The target is a DUF1508 domain-containing protein from Bacteroidota.

Target sequence: MAKFVISKRTNGEFQFSLKDDSGKILLGSEGYTTHAAVKNGVESVKKNALIEAHIEKKESSNGKFFFNVKASNGQVVATSHLHDTDAHRAEIIEAIKEAEHAPVEDETV

Starting antibody Fv, numbered sequentially along each chain: VH: EVTLKESGPALVKPTQTLTLTCTFSGFSLTTPGLLVGWIRQPPGKALEWLANITSKDIKLYNPSLKNRLTISKDTSKNQVVLTMTNMDPVDTATYYCARGTDEAIDVWGQGTMVTVSS VL: DIQMTQSPSSLSASVGDRVTITCLASEDIEESLAWYQQKPGKAPKLLIYAADTLQSGVPSRFSGSGSGTDYTLTISSLQPEDFATYYCQQQFKLPVTFGGGTKVEIK

Co-folded model of the target and the binder:
């Protein structure tokens, strides 16, 4: 079962990750300056990961595959790792749908 | 050219408080995204992070040492100060100050050796 | 806390050899990994950040790779000035943690 983990970056900003059962990070966030903002980011991913139109598929300059999860206003709220194939990216897009019911582990409290 | 230099006592007795000053040049700790931190290295051993301070005065401590450490800055003097209370012989190490970002520690001072003994 | 495990702890090599050093993180660090070189009596020097990005002024014989928990530093053709101790360091989350080091010695 996937889970969200909230942690602090080395500069003290808050971040979240969505991890699978093995602890591999499926999605990472940007840095947030407040605890409330990072919690709102987690809720935004839970909602938007289910909406195909809010999954933005992309390729890196080196030809790797990744995607963004976007809010309705177009803001990127989470980004996937780089993947070697579009098939692997598609697997991860499917896996993140578990985010809706994923528990939240907050390491900052 | 960016430089950092550590200053403080070379010898400290057990239970005393260590005060180290990092004086730097070639940058200002008012620039967003920069931080200055302290890392120590016991003789022949690995590096251990102690504390960071950011341009916004956010102070971050190694939790294993949090109750012993205080970090502060004086941006007008280009200085960062670390204090470490209740020194013990196991705290004998070379102490480095260093500049970094959220990506890496990009410039290190030369370090200052602190010996803790009676 | 994220533990960083380096292997080997030491190695002996000749000038011209290809040298590979491994760093394992106890959890996924999203390629937020730096490599440092330290010569005896000197401060560490940044070689690579973000797992694979060469710091300005570092020779191209140094390269980094890896993802997730598994990372590698490679020196493609060892030079006399490369005999040093190498450390990895995760920059993903607090507390900042370092590997135990790999000493590269003259064979």
């Amino acid at each position: 079962m996937a889970k969200f983990v909230i942690s602090k970056r080395t500069n003290g900003e808050f971040q979240f990750s969505l991890k699978d059962d093995s602890g591999k990070i499926l999605l990472g966030s940007e840095g947030y300056t407040t605890h409330a903002a990072v919690k709102n980011g987690v809720e935004s991913v839970k909602k938007n990961a289910l909406i195909e139109a809010h999954i933005e598929k992309k390729e890196s300059s080196n030809g790797k595959f990744f995607f963004n999860v976007k809010a309705s206003n177009g803001q990127v709220v989470a980004t996937s790792h780089l993947h070697d194939t579009d098939a692997h990216r598609a697997e991860i897009i499917e896996a993140i749908k578990e985010a809706e019911h994923a528990p939240v582990e907050d390491e900052t409290v | 050219e960016v430089t950092l230099k550590e200053s403080g006592p070379a010898l400290v007795k057990p239970t005393q408080t260590l005060t180290l000053t990092c004086t730097f040049s070639g940058f200002s700790l008012t620039t967003p995204g920069l931080l200055v931190g302290w890392i120590r290295q016991p003789p022949g051993k690995a590096l251990e992070w102690l504390a960071n301070i950011t341009s916004k005065d956010i102070k971050l401590y190694n939790p294993s040492l949090k109750n012993r450490l205080t970090i502060s800055k004086d941006t007008s003097k280009n200085q960062v100060v670390l204090t470490m209370t209740n020194m013990d012989p196991v705290d004998t190490a070379t102490y480095y100050c260093a500049r970094g970002t959220d990506e890496a520690i990009d410039v290190w001072g030369q370090g200052t050796m602190v010996t803790v003994s009676s | 806390d994220i533990q960083m495990t380096q292997s080997p702890s030491s190695l002996s090599a000749s000038v011209g050899d290809r040298v590979t050093i491994t760093c394992l993180a106890s959890e996924d660090i999203e390629e937020s990994l730096a490599w440092y070189q330290q010569k005896p009596g000197k401060a560490p020097k940044l070689l690579i950040y973000a797992a694979d990005t060469l710091q300005s002024g570092v020779p191209s014989r140094f390269s980094g790779s890896g993802s997730g928990t598994d990372y590698t530093l490679t020196i493609s053709s060892l030079q006399p000035e490369d005999f040093a101790t190498y450390y990895c360091q995760q920059q993903f989350k607090l507390p900042v943690t370092f590997g135990g080091g790999t000493k590269v010695e003259i064979k």

All structures and effects on binding are computed predictions, not measurements.

The first candidate changes light-chain D to Y at position 28 and F to V at position 92. D28 hydrogen-bonds to target H81 and the I25 backbone, while F92 lies against target Q15 and I25. The pair is expected to reduce affinity greatly. No reliable complex is predicted, and the loss cannot be assigned to either mutation alone.

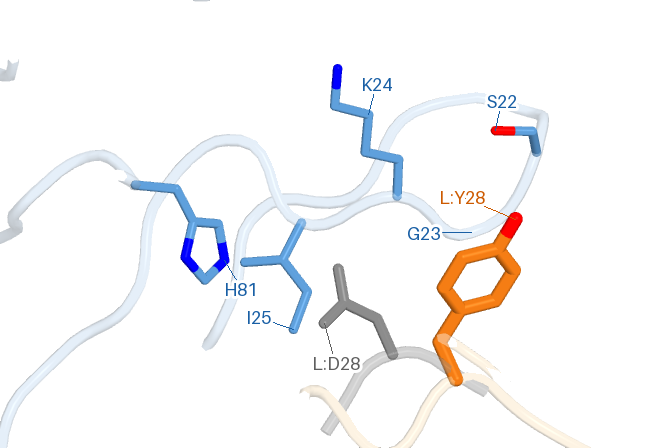
Light-chain D to Y at position 28, with the old side chain gray, the new one orange and target S22, G23, K24, I25 and H81 blue. Throughout, dashed lines are the polar contacts of just the one model drawn; some don't hold up in repeat predictions, and the text doesn't count them.

The next candidate changes heavy-chain L to F at position 35 and L to N at position 60. Both leucines contact target N11, and L60 also meets G12. A weaker binder is expected. F35 still reaches N11, but N60 only grazes target K8 and G12, so lost packing may contribute.

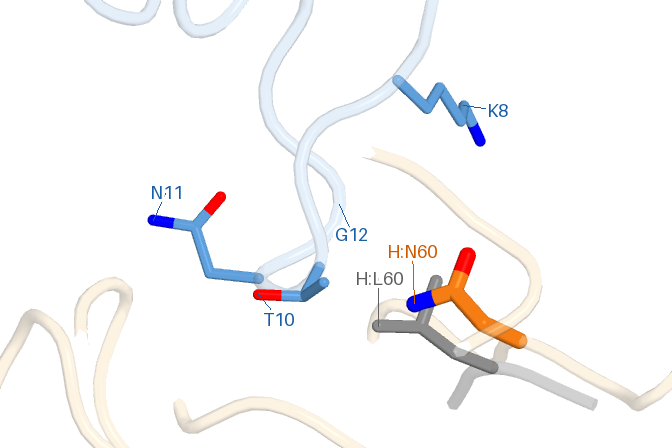
Heavy-chain L to N at position 60, with target K8, T10, N11 and G12.

Heavy-chain D to T at position 102 alters a CDR-H3 residue that skims target R9, T10 and N11. This mutation is expected to enhance affinity and is carried forward. T102 makes only faint contact with T10 and N11, and light-chain E27 now sits near the like-charged target E107. These contacts do not explain the gain.

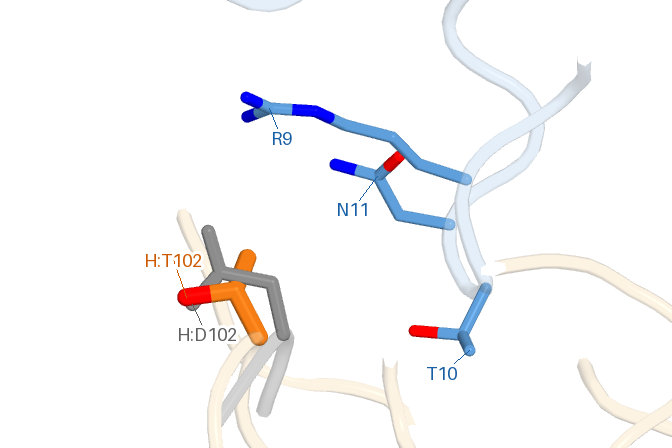
Heavy-chain D to T at position 102, with target R9, T10 and N11.

Light-chain E to Y at position 27 replaces a residue that lies near target E107 and forms a salt bridge with target K19. The candidate is expected to be a much weaker binder. Its placement on the target is uncertain, but the salt bridge plausibly outweighs any repulsion from E107.

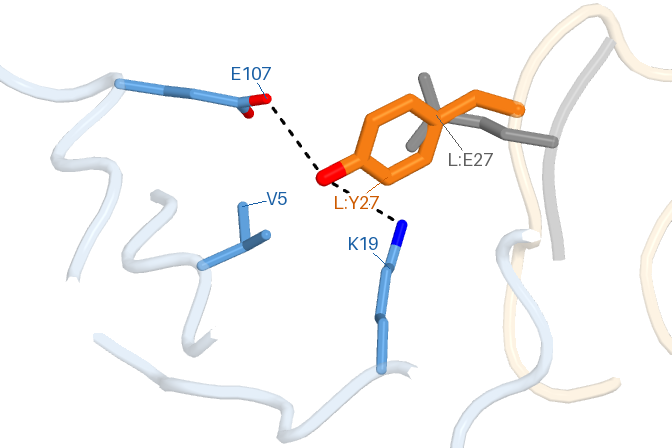
Light-chain E to Y at position 27, with target V5, K19 and E107.

Heavy-chain T to D at position 102 is combined with light-chain F to L at position 92. T102 brushes target T10 and N11, while F92 contacts target Q15 and I25 and hydrogen-bonds to Q15 through its backbone. A large drop in affinity is expected, with no dependable structure to inspect. Because the starting design accommodates D102, suspicion falls on the lost aromatic ring, although that change is not tested alone.

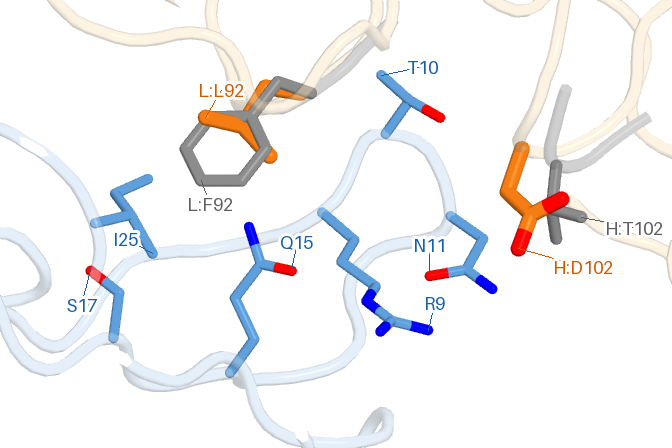
Light-chain F to L at position 92 and heavy-chain T to D at position 102, with target R9, T10, N11, Q15, S17 and I25.

Another candidate pairs heavy-chain T to H at position 102 with light-chain E to L at position 30. T102 grazes target T10 and N11, and E30 rests against target I25 and H81. Expected to be a stronger binder, this becomes the best design so far. H102 remains peripheral, while L30 meets the same residues as E30, probably offering I25 a better nonpolar partner. Light-chain D28 regains its hydrogen bond to H81, and light-chain E27 is no longer close to target E107.

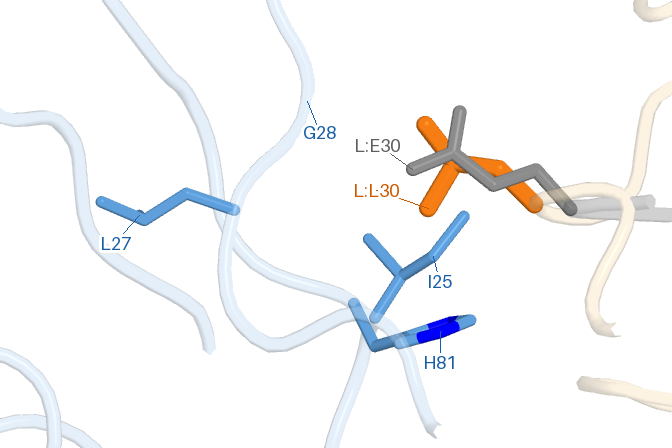
Light-chain E to L at position 30, with target I25, L27, G28 and H81.

Heavy-chain H to D at position 102 comes with light-chain Q to E at position 55. H102 lightly touches target R9, T10 and N11, whereas Q55 has no consistent target contact. The mutations are expected to enhance affinity, and both are kept. D102 makes the same marginal contacts, and E55 makes no steady ones. Attraction to R9 is conceivable, but threonine is favored over aspartate in the earlier background, so the cause remains unclear.

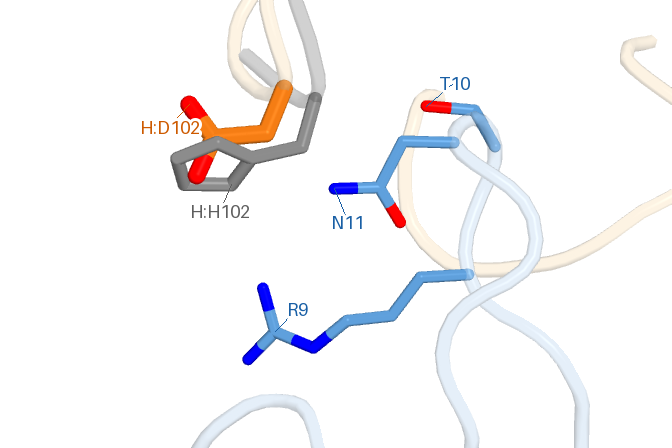
Heavy-chain H to D at position 102, with target R9, T10 and N11.

The following candidate changes heavy-chain L to V at position 60 and light-chain L to F at position 30. L60 contacts target N11 and G12, and L30 contacts target I25 and H81. A stronger binder is expected, making this the best design so far. V60 only skims target T10 and G12, but F30 spreads across target I25, L27, G28, S80 and H81. Light-chain E31 and L94 also gain packing against target H81 and K8, respectively. The ring's broad coverage is a likely contributor, though its effect is not separated from that of V60.

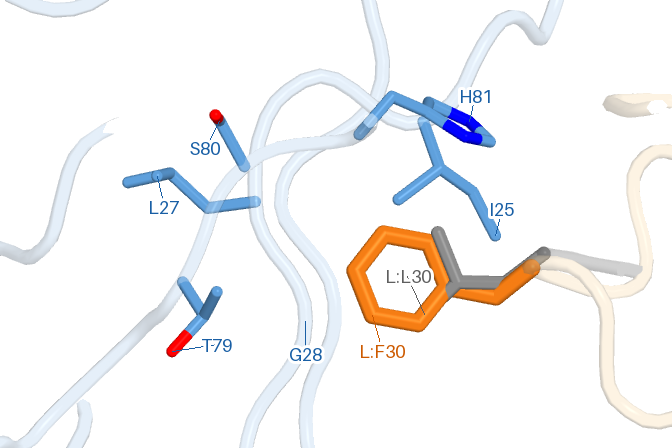
Light-chain L to F at position 30, with target I25, L27, G28, T79, S80 and H81.

Light-chain E to L at position 31 is tried with L to S at position 94. E31 touches and hydrogen-bonds to target H81, while L94 lies along target K8, R9 and T10. Together they are expected to reduce affinity. L31 contacts target L82 instead, and S94 retains only the backbone hydrogen bond to K8. Either the lost polar bond or the lost packing could be responsible.

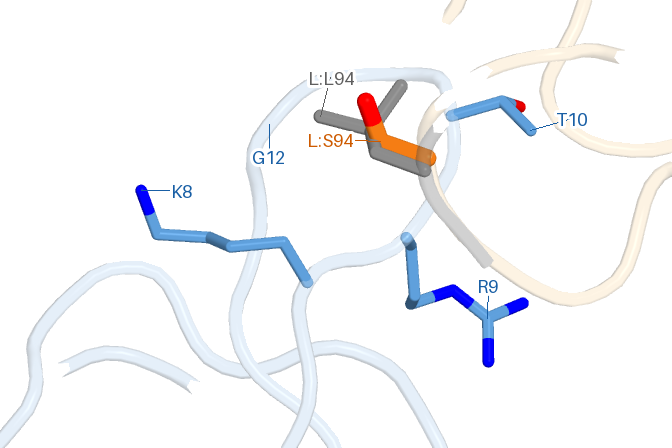
Light-chain L to S at position 94, with target K8, R9, T10 and G12.

Light-chain K to Y at position 93 replaces a lysine that contacts target S7 and forms a salt bridge with target E107. This single mutation is expected to reduce affinity sharply. Y93 keeps the S7 contact and hydrogen-bonds to target K19, which apparently cannot make up for the missing charge pair.

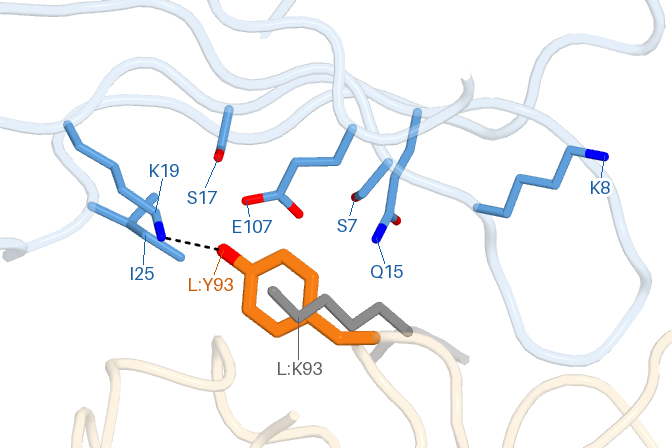
Light-chain K to Y at position 93, with target S7, K8, Q15, S17, K19, I25 and E107.

In CDR-L3, light-chain Q to V at position 91 accompanies L to V at position 94. Q91 touches and hydrogen-bonds to target T10, and L94 spans target K8 to T10. Affinity is expected to stay about the same, and neither mutation is kept. V91 still contacts T10, and V94 keeps its packing and backbone bond with K8, although light-chain E31 loses its packing against target H81. Nonpolar contact may be enough at these two positions.

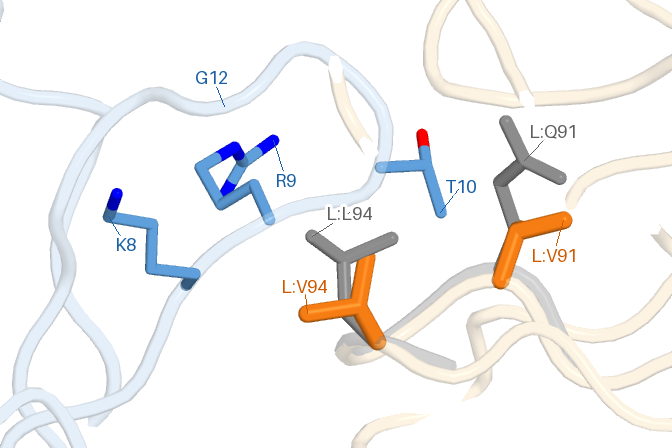
Light-chain Q to V at position 91 and L to V at position 94, with target K8, R9, T10 and G12.

Heavy-chain I to Y at position 58 is paired with light-chain D to E at position 28. I58 brushes target N11 and G12, while D28 bonds to target H81 and the I25 backbone. The result is expected to be a far weaker binder. Y58 only grazes target N11, E13 and T33, and E28 keeps both hydrogen bonds while adding contact with target K24. The contacts offer no clear explanation.

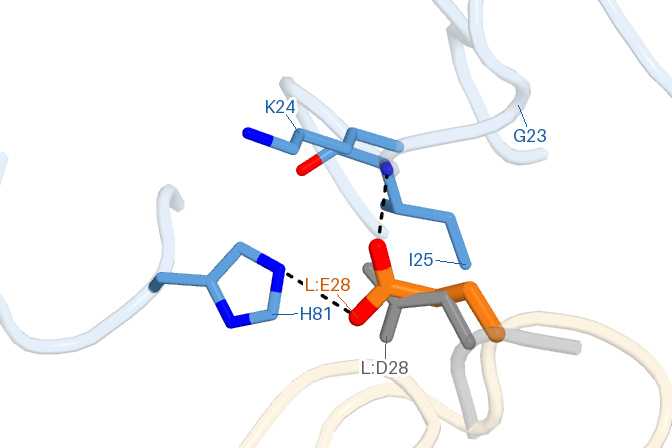
Light-chain D to E at position 28, with target G23, K24, I25 and H81.

Light-chain L to E at position 94 changes the side chain lying along target K8, R9 and T10. It is expected to reduce affinity greatly, and no reliable binding arrangement emerges. Although K8 and R9 are basic, the surface they present here may be their backbone and aliphatic stems, which would poorly repay the cost of burying a carboxylate.

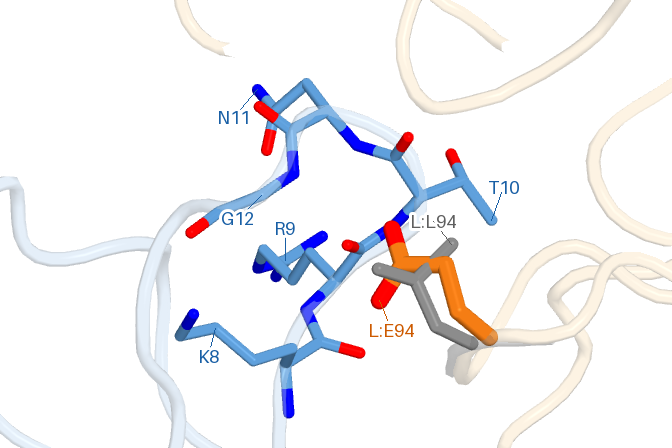
Light-chain L to E at position 94, overlaid on the earlier design's pose, with target K8, R9, T10, N11 and G12.

Heavy-chain L to S at position 35 is combined with light-chain L to D at position 94. L35 contacts target N11, and L94 contacts target K8 to T10. A much weaker binder is expected. The complex cannot be modelled with confidence, but the result fits a poor tolerance for acids at position 94, with S35 possibly adding to the loss.

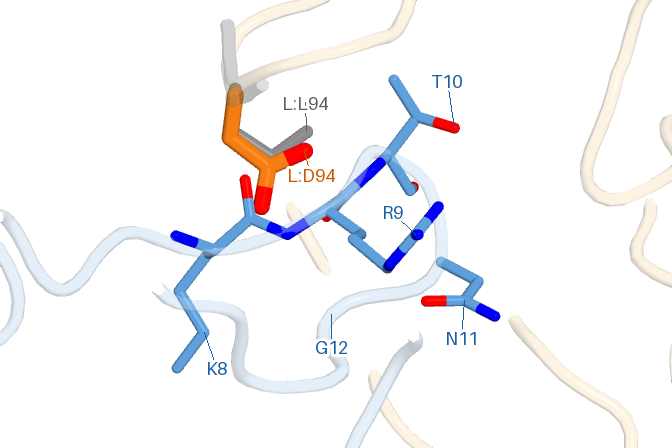
Light-chain L to D at position 94, overlaid on the earlier design's pose, with target K8, R9, T10, N11 and G12.

The next candidate changes light-chain F to G at position 30 and Q to H at position 91. F30 covers the target patch around I25 and H81, and Q91 hydrogen-bonds to target T10. Affinity is expected to fall steeply. Both new residues scarcely reach the target. Light-chain D28 loses its bond to H81 and light-chain F92 its packing against target Q15, although heavy-chain I58 gains contact with target G12. The mutations thus seem to loosen neighboring contacts as well as their own.

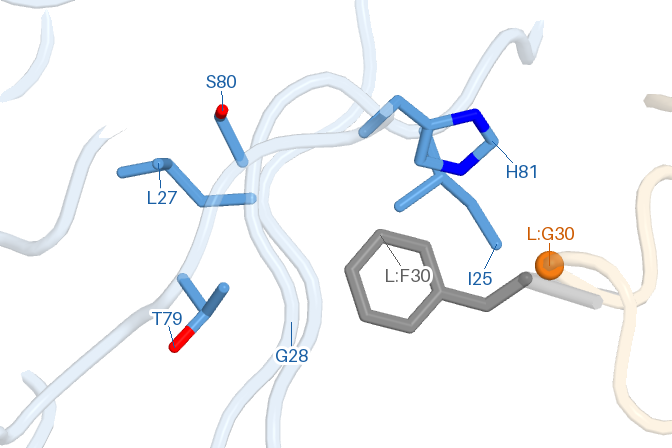
Light-chain F to G at position 30, with target I25, L27, G28, T79, S80 and H81.

Light-chain F to N at position 30 replaces only the ring that contacts target I25, L27, G28, S80 and H81. This is expected to reduce affinity. N30 touches and hydrogen-bonds to H81 alone, while light-chain D28 loses its own bond to that histidine. Exchanging one hydrogen bond for another probably leaves the lost packing uncompensated.

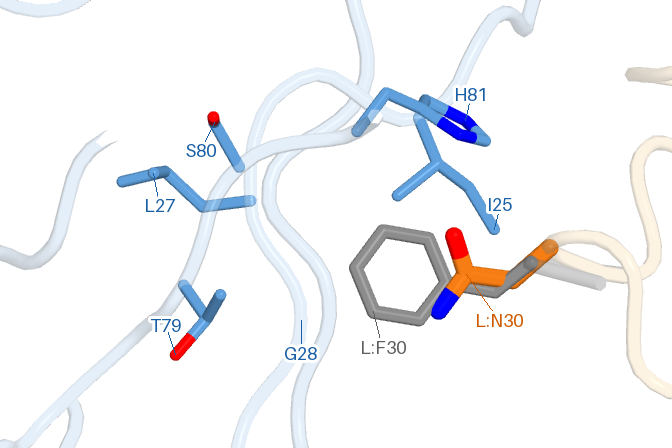
Light-chain F to N at position 30, with target I25, L27, G28, T79, S80 and H81.

Light-chain F to D at position 30 puts an acid in place of the same ring over target I25 and H81. The candidate is expected to be a weaker binder. D30 touches and bonds only to H81, which loses its hydrogen bond with light-chain D28 and its packing with light-chain E31. The resemblance to asparagine suggests that lost coverage matters more than charge.

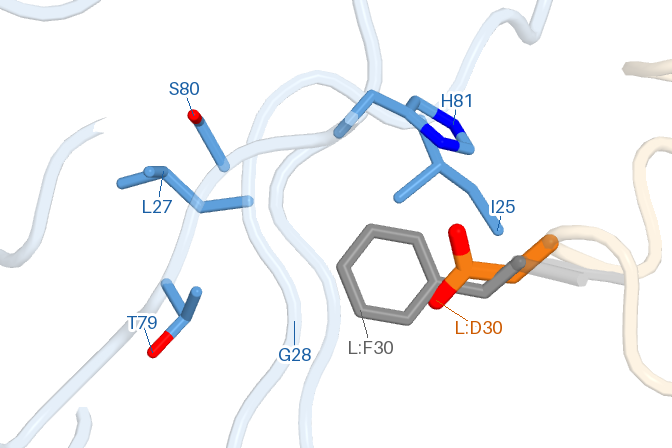
Light-chain F to D at position 30, with target I25, L27, G28, T79, S80 and H81.

Light-chain K to D at position 93 is tried with L to A at position 94. K93 contacts target S7 and pairs with target E107, while L94 rests along target K8 to T10. The combination is expected to reduce affinity greatly. D93 hydrogen-bonds to target S7 and Q15 but sits near the like-charged E107, and A94 keeps only its backbone bond to K8. Repulsion and lost packing probably outweigh the new bonds and an added contact between heavy-chain I58 and target G12.

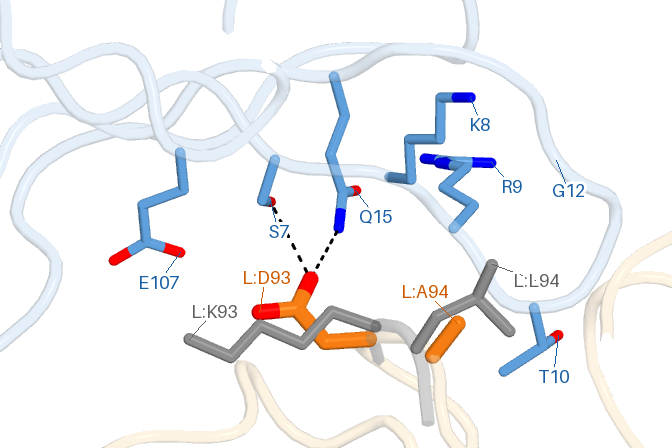
Light-chain K to D at position 93 and L to A at position 94, with target S7, K8, R9, T10, G12, Q15 and E107.

The best design overall is the candidate that introduces heavy-chain V60 and light-chain F30. It also carries light-chain E55, and heavy-chain position 102 is back to its original aspartate. It is expected to be a much stronger binder than the starting design, and its interface is predicted with confidence.

Final sequence: VH: EVTLKESGPALVKPTQTLTLTCTFSGFSLTTPGLLVGWIRQPPGKALEWLANITSKDIKVYNPSLKNRLTISKDTSKNQVVLTMTNMDPVDTATYYCARGTDEAIDVWGQGTMVTVSS VL: DIQMTQSPSSLSASVGDRVTITCLASEDIFESLAWYQQKPGKAPKLLIYAADTLESGVPSRFSGSGSGTDYTLTISSLQPEDFATYYCQQQFKLPVTFGGGTKVEIK

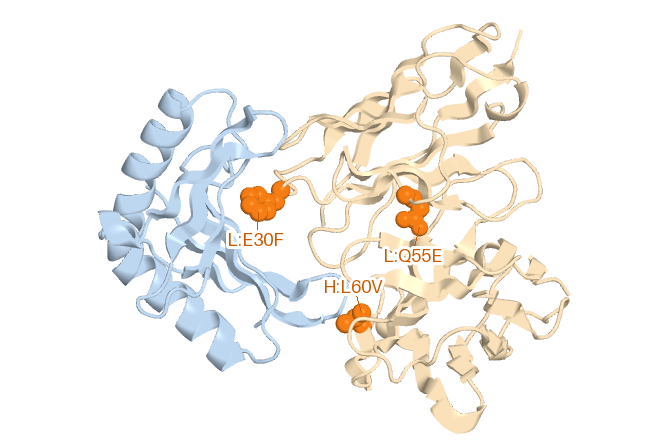
The final complex, with the target pale blue, the binder pale orange and side chains that differ from the start as orange spheres.

The predictions favor an interface carried mainly by the light chain. Light-chain position 30 does best with a large nonpolar side chain, with phenylalanine covering target I25, L27, G28, S80 and H81. Two charge pairs are favored, light-chain E27 with target K19 and light-chain K93 with target E107. Light-chain position 94 suits a branched aliphatic residue beside its backbone bond to target K8, and valine is tolerated there together with valine at position 91. Light-chain D28 and F92, both against target I25, appear worth keeping, though neither is changed alone.

In the heavy chain, L35 and T54 contact target N11, and N52 bonds to the target T10 backbone. Heavy-chain D102 forms a salt bridge with target R9 in the final model, but that position shows no consistent preference. The predictions disfavor small or polar residues at light-chain position 30, acidic or very small residues at light-chain position 94, and giving up either light-chain salt bridge, even where a new hydrogen bond forms instead.